Q: The starting design is a nanobody, numbered sequentially along its chain: EVQLVESGGRLVRTGGSLRLSCAASGSTSTIYAMGWFRQAPGKEREVVALIFISLNIPWHADFVKGRFTISRDNAKNTVYLQMNSLKPEDTAVYYCAAISKYDLFAYWGQGTQVTVSS

Its target is a VapC family toxin from a type II toxin-antitoxin system of Cutibacterium granulosum: MIVDTSAIVAVLRDEDDSAELEAKLRSATCLKISAATVLELAFVMRASGPGTVDAVVQQLGLRVLDVNDEHVKWARIGMEKYGRGSGSRAKLNLGDCFSYGAAMAVGEPLLFKGHDFVHTDVPQA

Predicted complex (target, then binder):
């Protein structure tokens, strides 16, 4: 299972429906996250104190995946099909494209919250 | 709206032990993590240990594993840092932190000085 920033933030902020996301995180046998997604999470959590993102990644048991050329190929496909300016409802930003790319390259479903990925061909976790 | 009061910092010898405490008050229901950061003179502030409230599991930075233990008194919104096998490089101001789930913003205590002498 590939985890997007949106799922982690929703659990940390105790957003509506975060209980379902938390249950999926707890039940998964192997949680994976793109290294690029970890950087996006660090930006989002920049006010939480230095190193807090590393604590979250470790505590959730997230396996960090290197961003390789196969991940980038899929991220570029995601940007072309679903990115801002593509005409798609998804309107993926740069960070979303790395999560999309990792999920498609690895061949695993993506755990996310919100509307961006719903309008893509990524399998939802 | 969260206030943190640290205590317990003092001078100890190398190899000694020390226990820090931090009590949280105010809007404590908004806290998703509590713990300890430290800052030595001329260095950047760094995370030492955290407890994530929803996960109820402690986390420790690699440089303190086996020596420091964070714990929480759930009823009192208080966290403790047990510091064993202290080294001179542990000398720093130790800050309690509480991280809000609504804005992911860290609230900081005033800090408590820990000094480890040879």
């Amino acid at each position: 299972m590939i985890v997007d920033t949106s799922a982690i933030v929703a659990v940390l902020r105790d957003e509506d429906d975060s209980a379902e996301l938390e249950a999926k995180l707890r039940s998964a046998t192997c949680l994976k996250i793109s290294a690029a997604t970890v950087l996006e999470l660090a930006f989002v959590m920049r006010a939480s104190g230095p190193g807090t993102v590393d604590a979250v990644v470790q505590q959730l048991g997230l396996r960090v995946l290197d961003v390789n050329d196969e991940h980038v190929k899929w991220a570029r496909i995601g940007m072309e099909k679903y990115g801002r300016g593509s005409g798609s409802r998804a309107k993926l930003n740069l960070g979303d494209c790395f999560s999309y790319g990792a999920a498609m390259a690895v061949g695993e479903p993506l755990l996310f919250k919100g509307h961006d990925f719903v309008h893509t061909d990524v399998p939802q976790a | 709206e969260v206030q943190l009061v640290e205590s317990g910092g003092r001078l100890v010898r190398t190899g000694g032990s020390l226990r820090l405490s931090c009590a949280a008050s105010g809007s404590t229901s908004t806290i998703y993590a509590m713990g300890w950061f430290r800052q030595a003179p001329g260095k950047e502030r760094e995370v030492v240990a955290l407890i994530f409230i929803s996960l109820n599991i402690p986390w420790h930075a690699d440089f303190v594993k086996g020596r420091f233990t964070i714990s929480r008194d759930n009823a009192k919104n208080t966290v403790y840092l047990q510091m064993n096998s202290l080294k001179p490089e542990d000398t720093a101001v130790y800050y309690c932190a509480a991280i809000s789930k609504y804005d992911l913003f860290a609230y900081w205590g005033q800090g408590t000085q820990v000094t480890v002498s040879s």

How does the binder sit?

A: The structures and binding outcomes here are all computed predictions, with nothing measured. The binder's CDR2 lies against the target's helical residues A55, V56, Q58, Q59 and L60. CDR3 reaches target R13 and D14 and forms backbone hydrogen bonds with target A47 and S48. CDR1 meets target L12, while framework residues cover the target's G49–G51 loop.

Q: Binder W59 rests against target A55, Q58 and Q59 and hydrogen-bonds to Q58. Is the W59K variant worth pursuing?

A: No, it is predicted to bind worse, so the starting design remains the current lead. The variant cannot be placed reliably, leaving its contacts unknown. Lysine is probably a poor replacement for a broad ring lying on a helix.

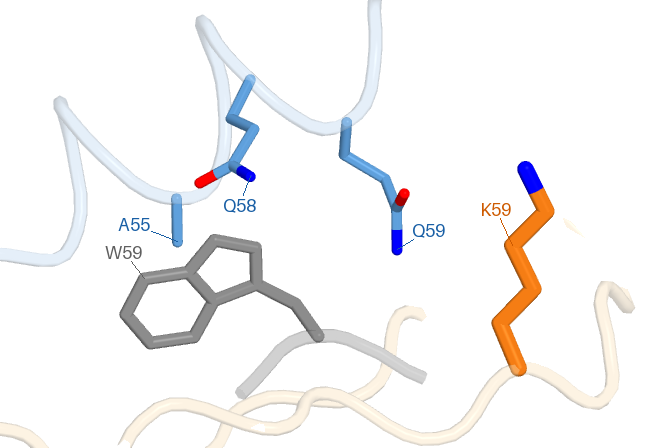
W59K, overlaid on the earlier pose near target A55, Q58 and Q59, with the old side chain gray, the new one orange and target residues blue. The close-ups each come from a single predicted structure, whose polar contacts are dashed; the discussion ignores those that don't recur across predictions.

Q: Binder K101 touches target R13 and forms a salt bridge with target D14. Should K101Y go into affinity maturation?

A: No, it is expected to undermine binding, and lysine stays. This pose is also uncertain, but a neutral tyrosine cannot pair charges with aspartate, which may explain the loss.

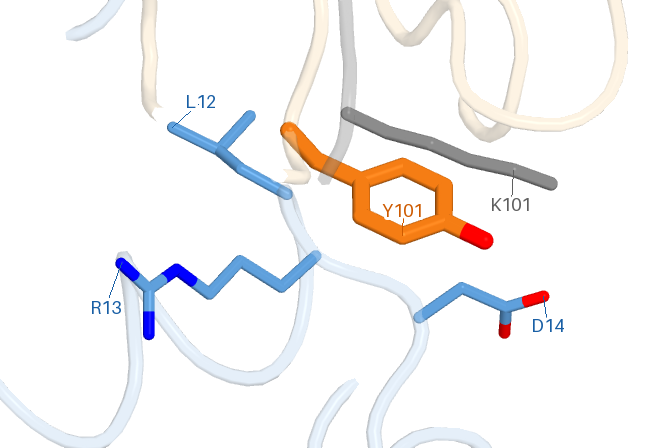
K101Y beside target L12, R13 and D14.

Q: Binder F105 only grazes target A47. True or false: F105R would cost some binding.

A: False; predicted binding rises greatly, and this variant becomes the current lead. Arginine settles against target A47. Its flexible, charged side chain may suit a partly exposed site better than a hydrophobic ring, though that contact hardly explains so large a gain.

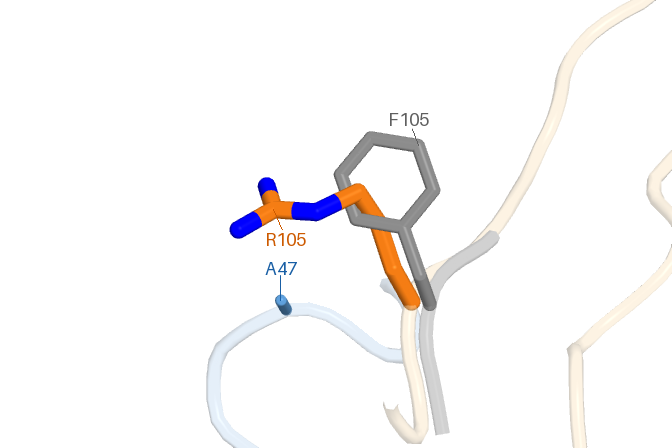
F105R beside target A47.

Q: Binder I57 leans on target Q59. Imagine the current lead with only I57S changed. How would its affinity compare?

A: Its predicted affinity is higher, so I57S is carried forward. Serine hydrogen-bonds to target Q59, although binder L55 loses contact with target E22. A polar side chain seems a better neighbor for the glutamine's amide.

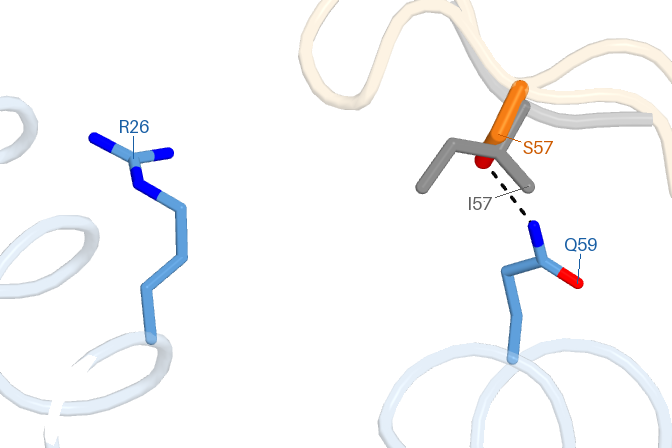
I57S with target R26 and Q59.

Q: Quick question: does S57N, replacing the serine bonded to target Q59, improve binding?

A: No, modelled binding stays about the same, and serine is kept. Asparagine contacts target Q59 without that hydrogen bond, suggesting that polarity matters more here than the particular bond.

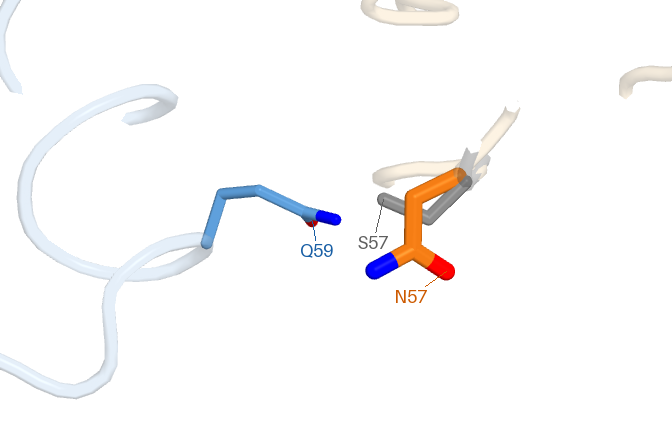
S57N beside target Q59.

Q: Binder Y32, in CDR1, sits against target L12. Is Y32W worth pursuing?

A: Not for binding, which is predicted to be roughly unchanged, so tyrosine stays. Tryptophan keeps target L12 and also reaches M45 and V56. Touching more hydrophobic surface is apparently not enough in itself.

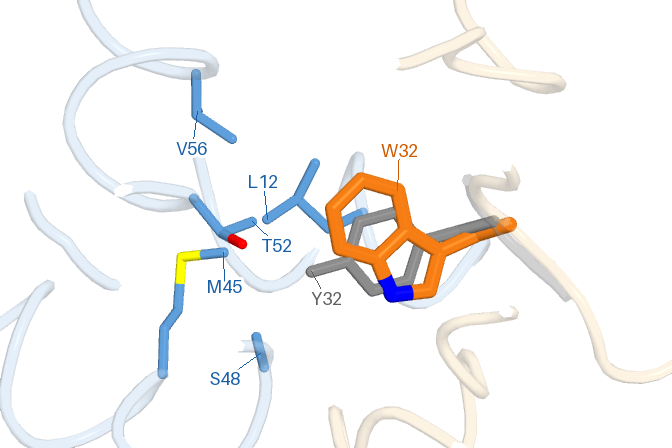
Y32W among target L12, M45, S48, T52 and V56.

Q: Binder A106 touches target S48 and shares a backbone hydrogen bond with target A47. Should A106T go into affinity maturation?

A: No, it weakens computed binding and is dropped. Threonine keeps both contacts and adds a hydrogen bond to the backbone of target S48, while binder W108 loses target G49. The new bond may not repay the cost of taking a hydroxyl out of water.

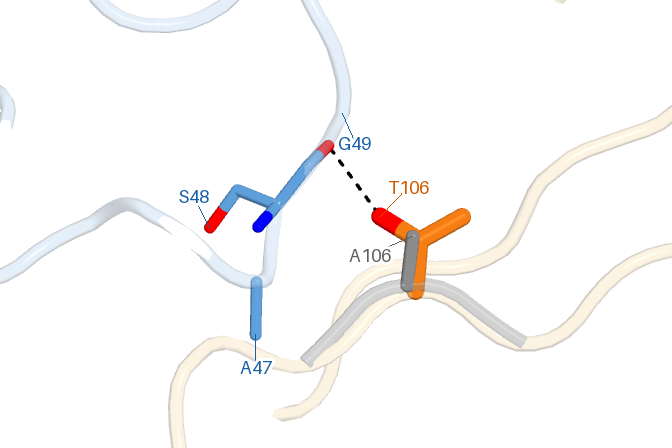
A106T beside target A47, S48 and G49.

Q: Binder F52, in CDR2, lies across target A55, V56 and Q59. True or false: F52N would cost some binding.

A: True, a loss is predicted, and phenylalanine stays. Asparagine just brushes target Q59, though binder S57 gains a backbone hydrogen bond to that residue. The target's nonpolar alanine and valine probably need hydrophobic cover that a small amide cannot supply.

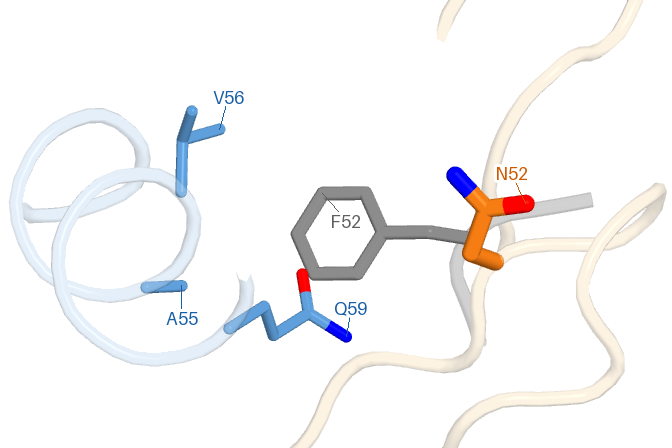
F52N with target A55, V56 and Q59.

Q: Binder Y102 makes a backbone hydrogen bond to target R13. If Y102D were the only substitution in the current lead, how would affinity compare?

A: Expected affinity is comparable, so the substitution is not adopted. Aspartate scarcely reaches target R13 and forms no salt bridge, despite their opposite charges. The tyrosine ring seems to contribute little.

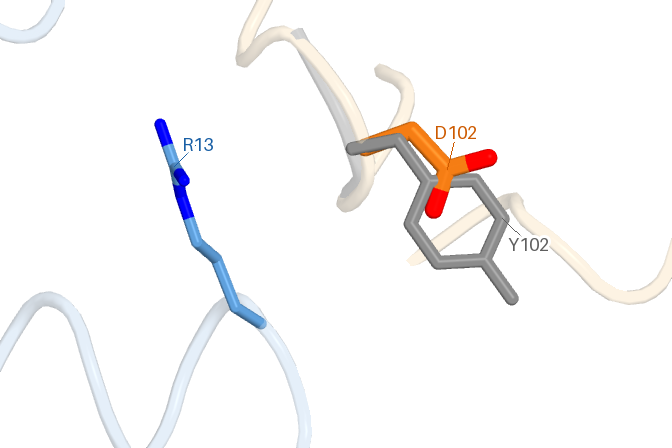
Y102D beside target R13.

Q: Binder Y32 still meets target L12. Does Y32F make it bind better?

A: No, predicted binding is about level, and the current lead stands. Phenylalanine retains the contact with target L12, so tyrosine's hydroxyl looks dispensable.

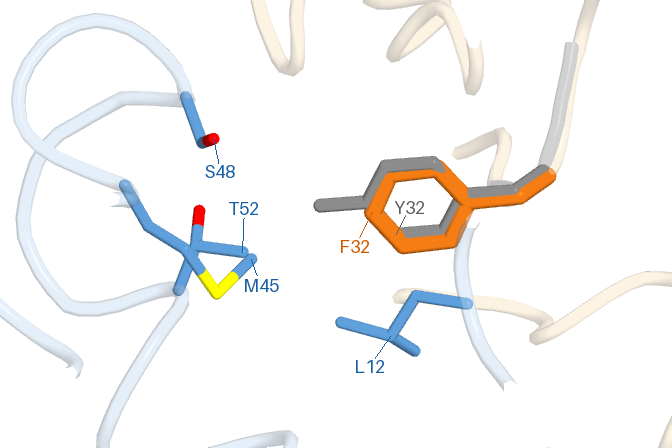
Y32F among target L12, M45, S48 and T52.

Q: Binder S57 hydrogen-bonds to target Q59. Is the S57Q variant worth pursuing?

A: Not for binding; the prediction hardly moves, and serine remains. Glutamine also hydrogen-bonds to target Q59, suggesting that this site accommodates polar side chains of different lengths.

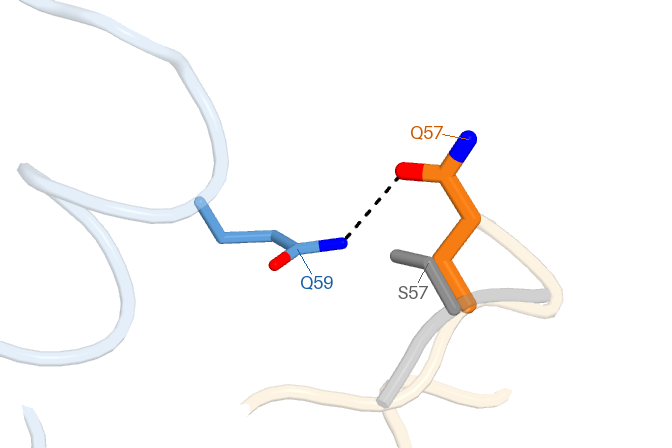
S57Q beside target Q59.

Q: In the current lead, binder W59 covers target A55 and Q58 and hydrogen-bonds to the latter. Does W59I belong in affinity maturation?

A: No, it is predicted to reduce binding, so tryptophan stays. Isoleucine touches target A55, Q58 and Q59, and binder L50 picks up target T52, but the hydrogen bond is gone. As lysine also falls short, the site likely favors tryptophan's combination of a flat surface and a well-placed donor.

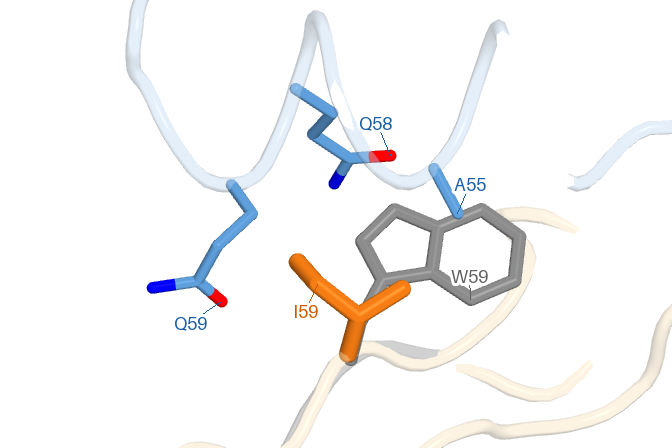
W59I with target A55, Q58 and Q59.

Q: Binder K101 lies along target R13 and pairs with target D14. True or false: K101W would cost some binding.

A: True, modelled binding falls, and lysine is retained. Tryptophan still touches target R13, and binder S54 gains contact with target D14, but the salt bridge disappears. Both aromatic substitutions remove charge and add bulk, and either change could be responsible.

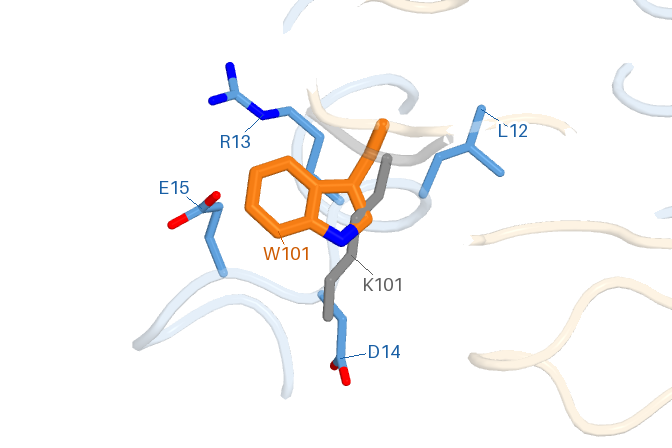
K101W near target L12, R13, D14 and E15.

Q: Imagine the current lead with only Y32M, replacing the ring that rests on target L12. How would its affinity compare?

A: Computed affinity is higher, making this the current lead. Methionine touches both target L12 and R13. CDR2 contacts shift too: binder F52 trades target A55 and Q59 for L12, binder L50 gains target T52, and binder S54 gains target D14. A flexible hydrophobic chain may fit here better than any of the three aromatics, though the gain could partly reflect those shifts.

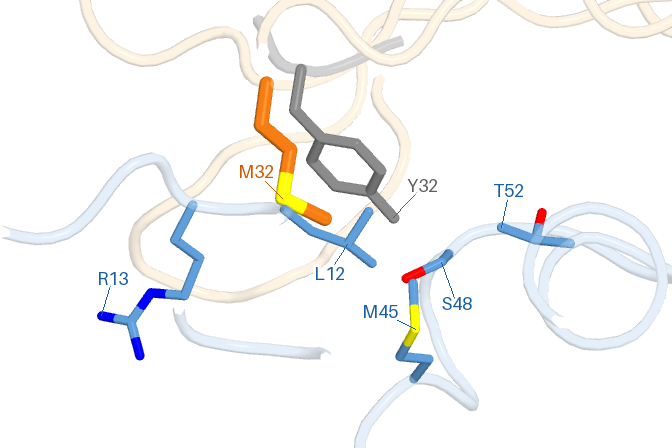
Y32M among target L12, R13, M45, S48 and T52.

Q: Binder A106 still has its backbone bond to target A47 and its contact with target S48. Does A106V improve binding?

A: No, predicted binding is much the same, so alanine stays. Valine preserves both interactions. Binder F52 gains target T52, while binder M32, L55 and W108 lose target R13, L12 and G49, respectively. Threonine also loses the G49 contact, so its hydroxyl is the likelier source of its penalty, although the two substitutions are made in different leads.

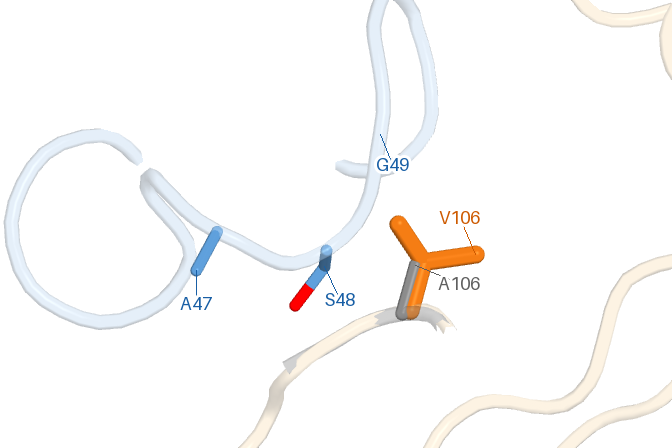
A106V beside target A47, S48 and G49.

Q: Binder S57 now has both backbone and side-chain hydrogen bonds to target Q59. Is S57T worth pursuing?

A: Not for binding, which is expected to be similar, and serine is kept. Threonine retains only the backbone bond, again suggesting that the side-chain bond is optional for a polar residue here.

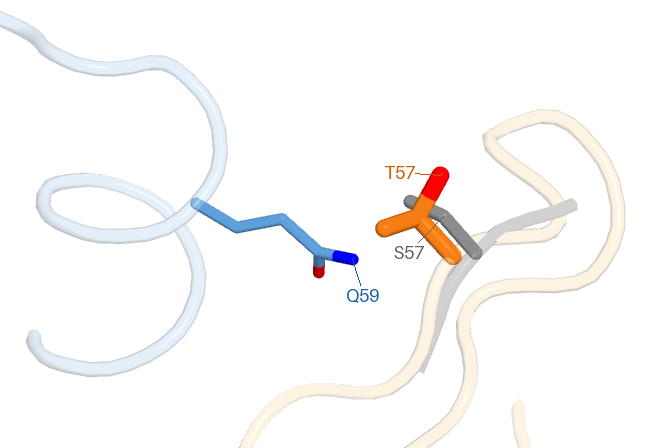
S57T beside target Q59.

Q: Which design ranks best overall?

A: The variant carrying Y32M, I57S and F105R, which is predicted to bind far better than the start: EVQLVESGGRLVRTGGSLRLSCAASGSTSTIMAMGWFRQAPGKEREVVALIFISLNSPWHADFVKGRFTISRDNAKNTVYLQMNSLKPEDTAVYYCAAISKYDLRAYWGQGTQVTVSS

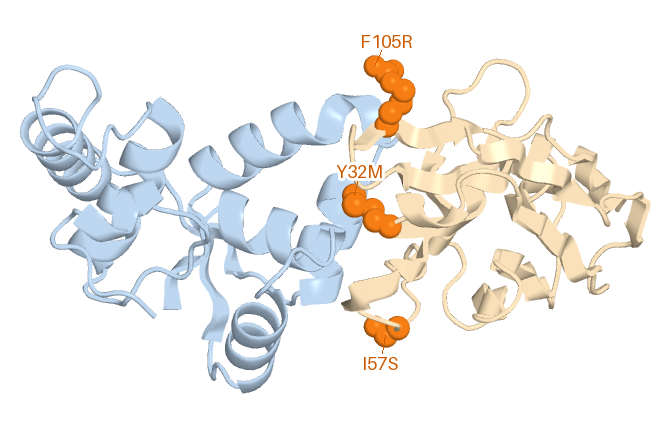
The final complex, with the target pale blue, the binder pale orange and side chains that differ from the start as orange spheres.

Q: What does this target want from a binder?

A: The predictions favor aromatic cover for the target helix around A55–Q59, with binder F52 against target V56 and binder W59 hydrogen-bonded to target Q58. Nearby, binder position 57 prefers a polar residue to isoleucine, with serine, asparagine, glutamine and threonine about equal. At binder position 32, facing target L12 and R13, flexible methionine ranks above the aromatics.

In CDR3, arginine at 105 gives the largest predicted gain, flanked by binder L104 and A106, whose backbones bond to target S48 and A47. Lysine is favored at binder position 101, although its salt bridge is absent from the final model, so charge pairing may not be the whole reason. Binder position 106 suits a small nonpolar residue, alanine or valine. The predictions argue against aromatics at binder position 101, threonine at 106, and giving up the rings at 52 or 59.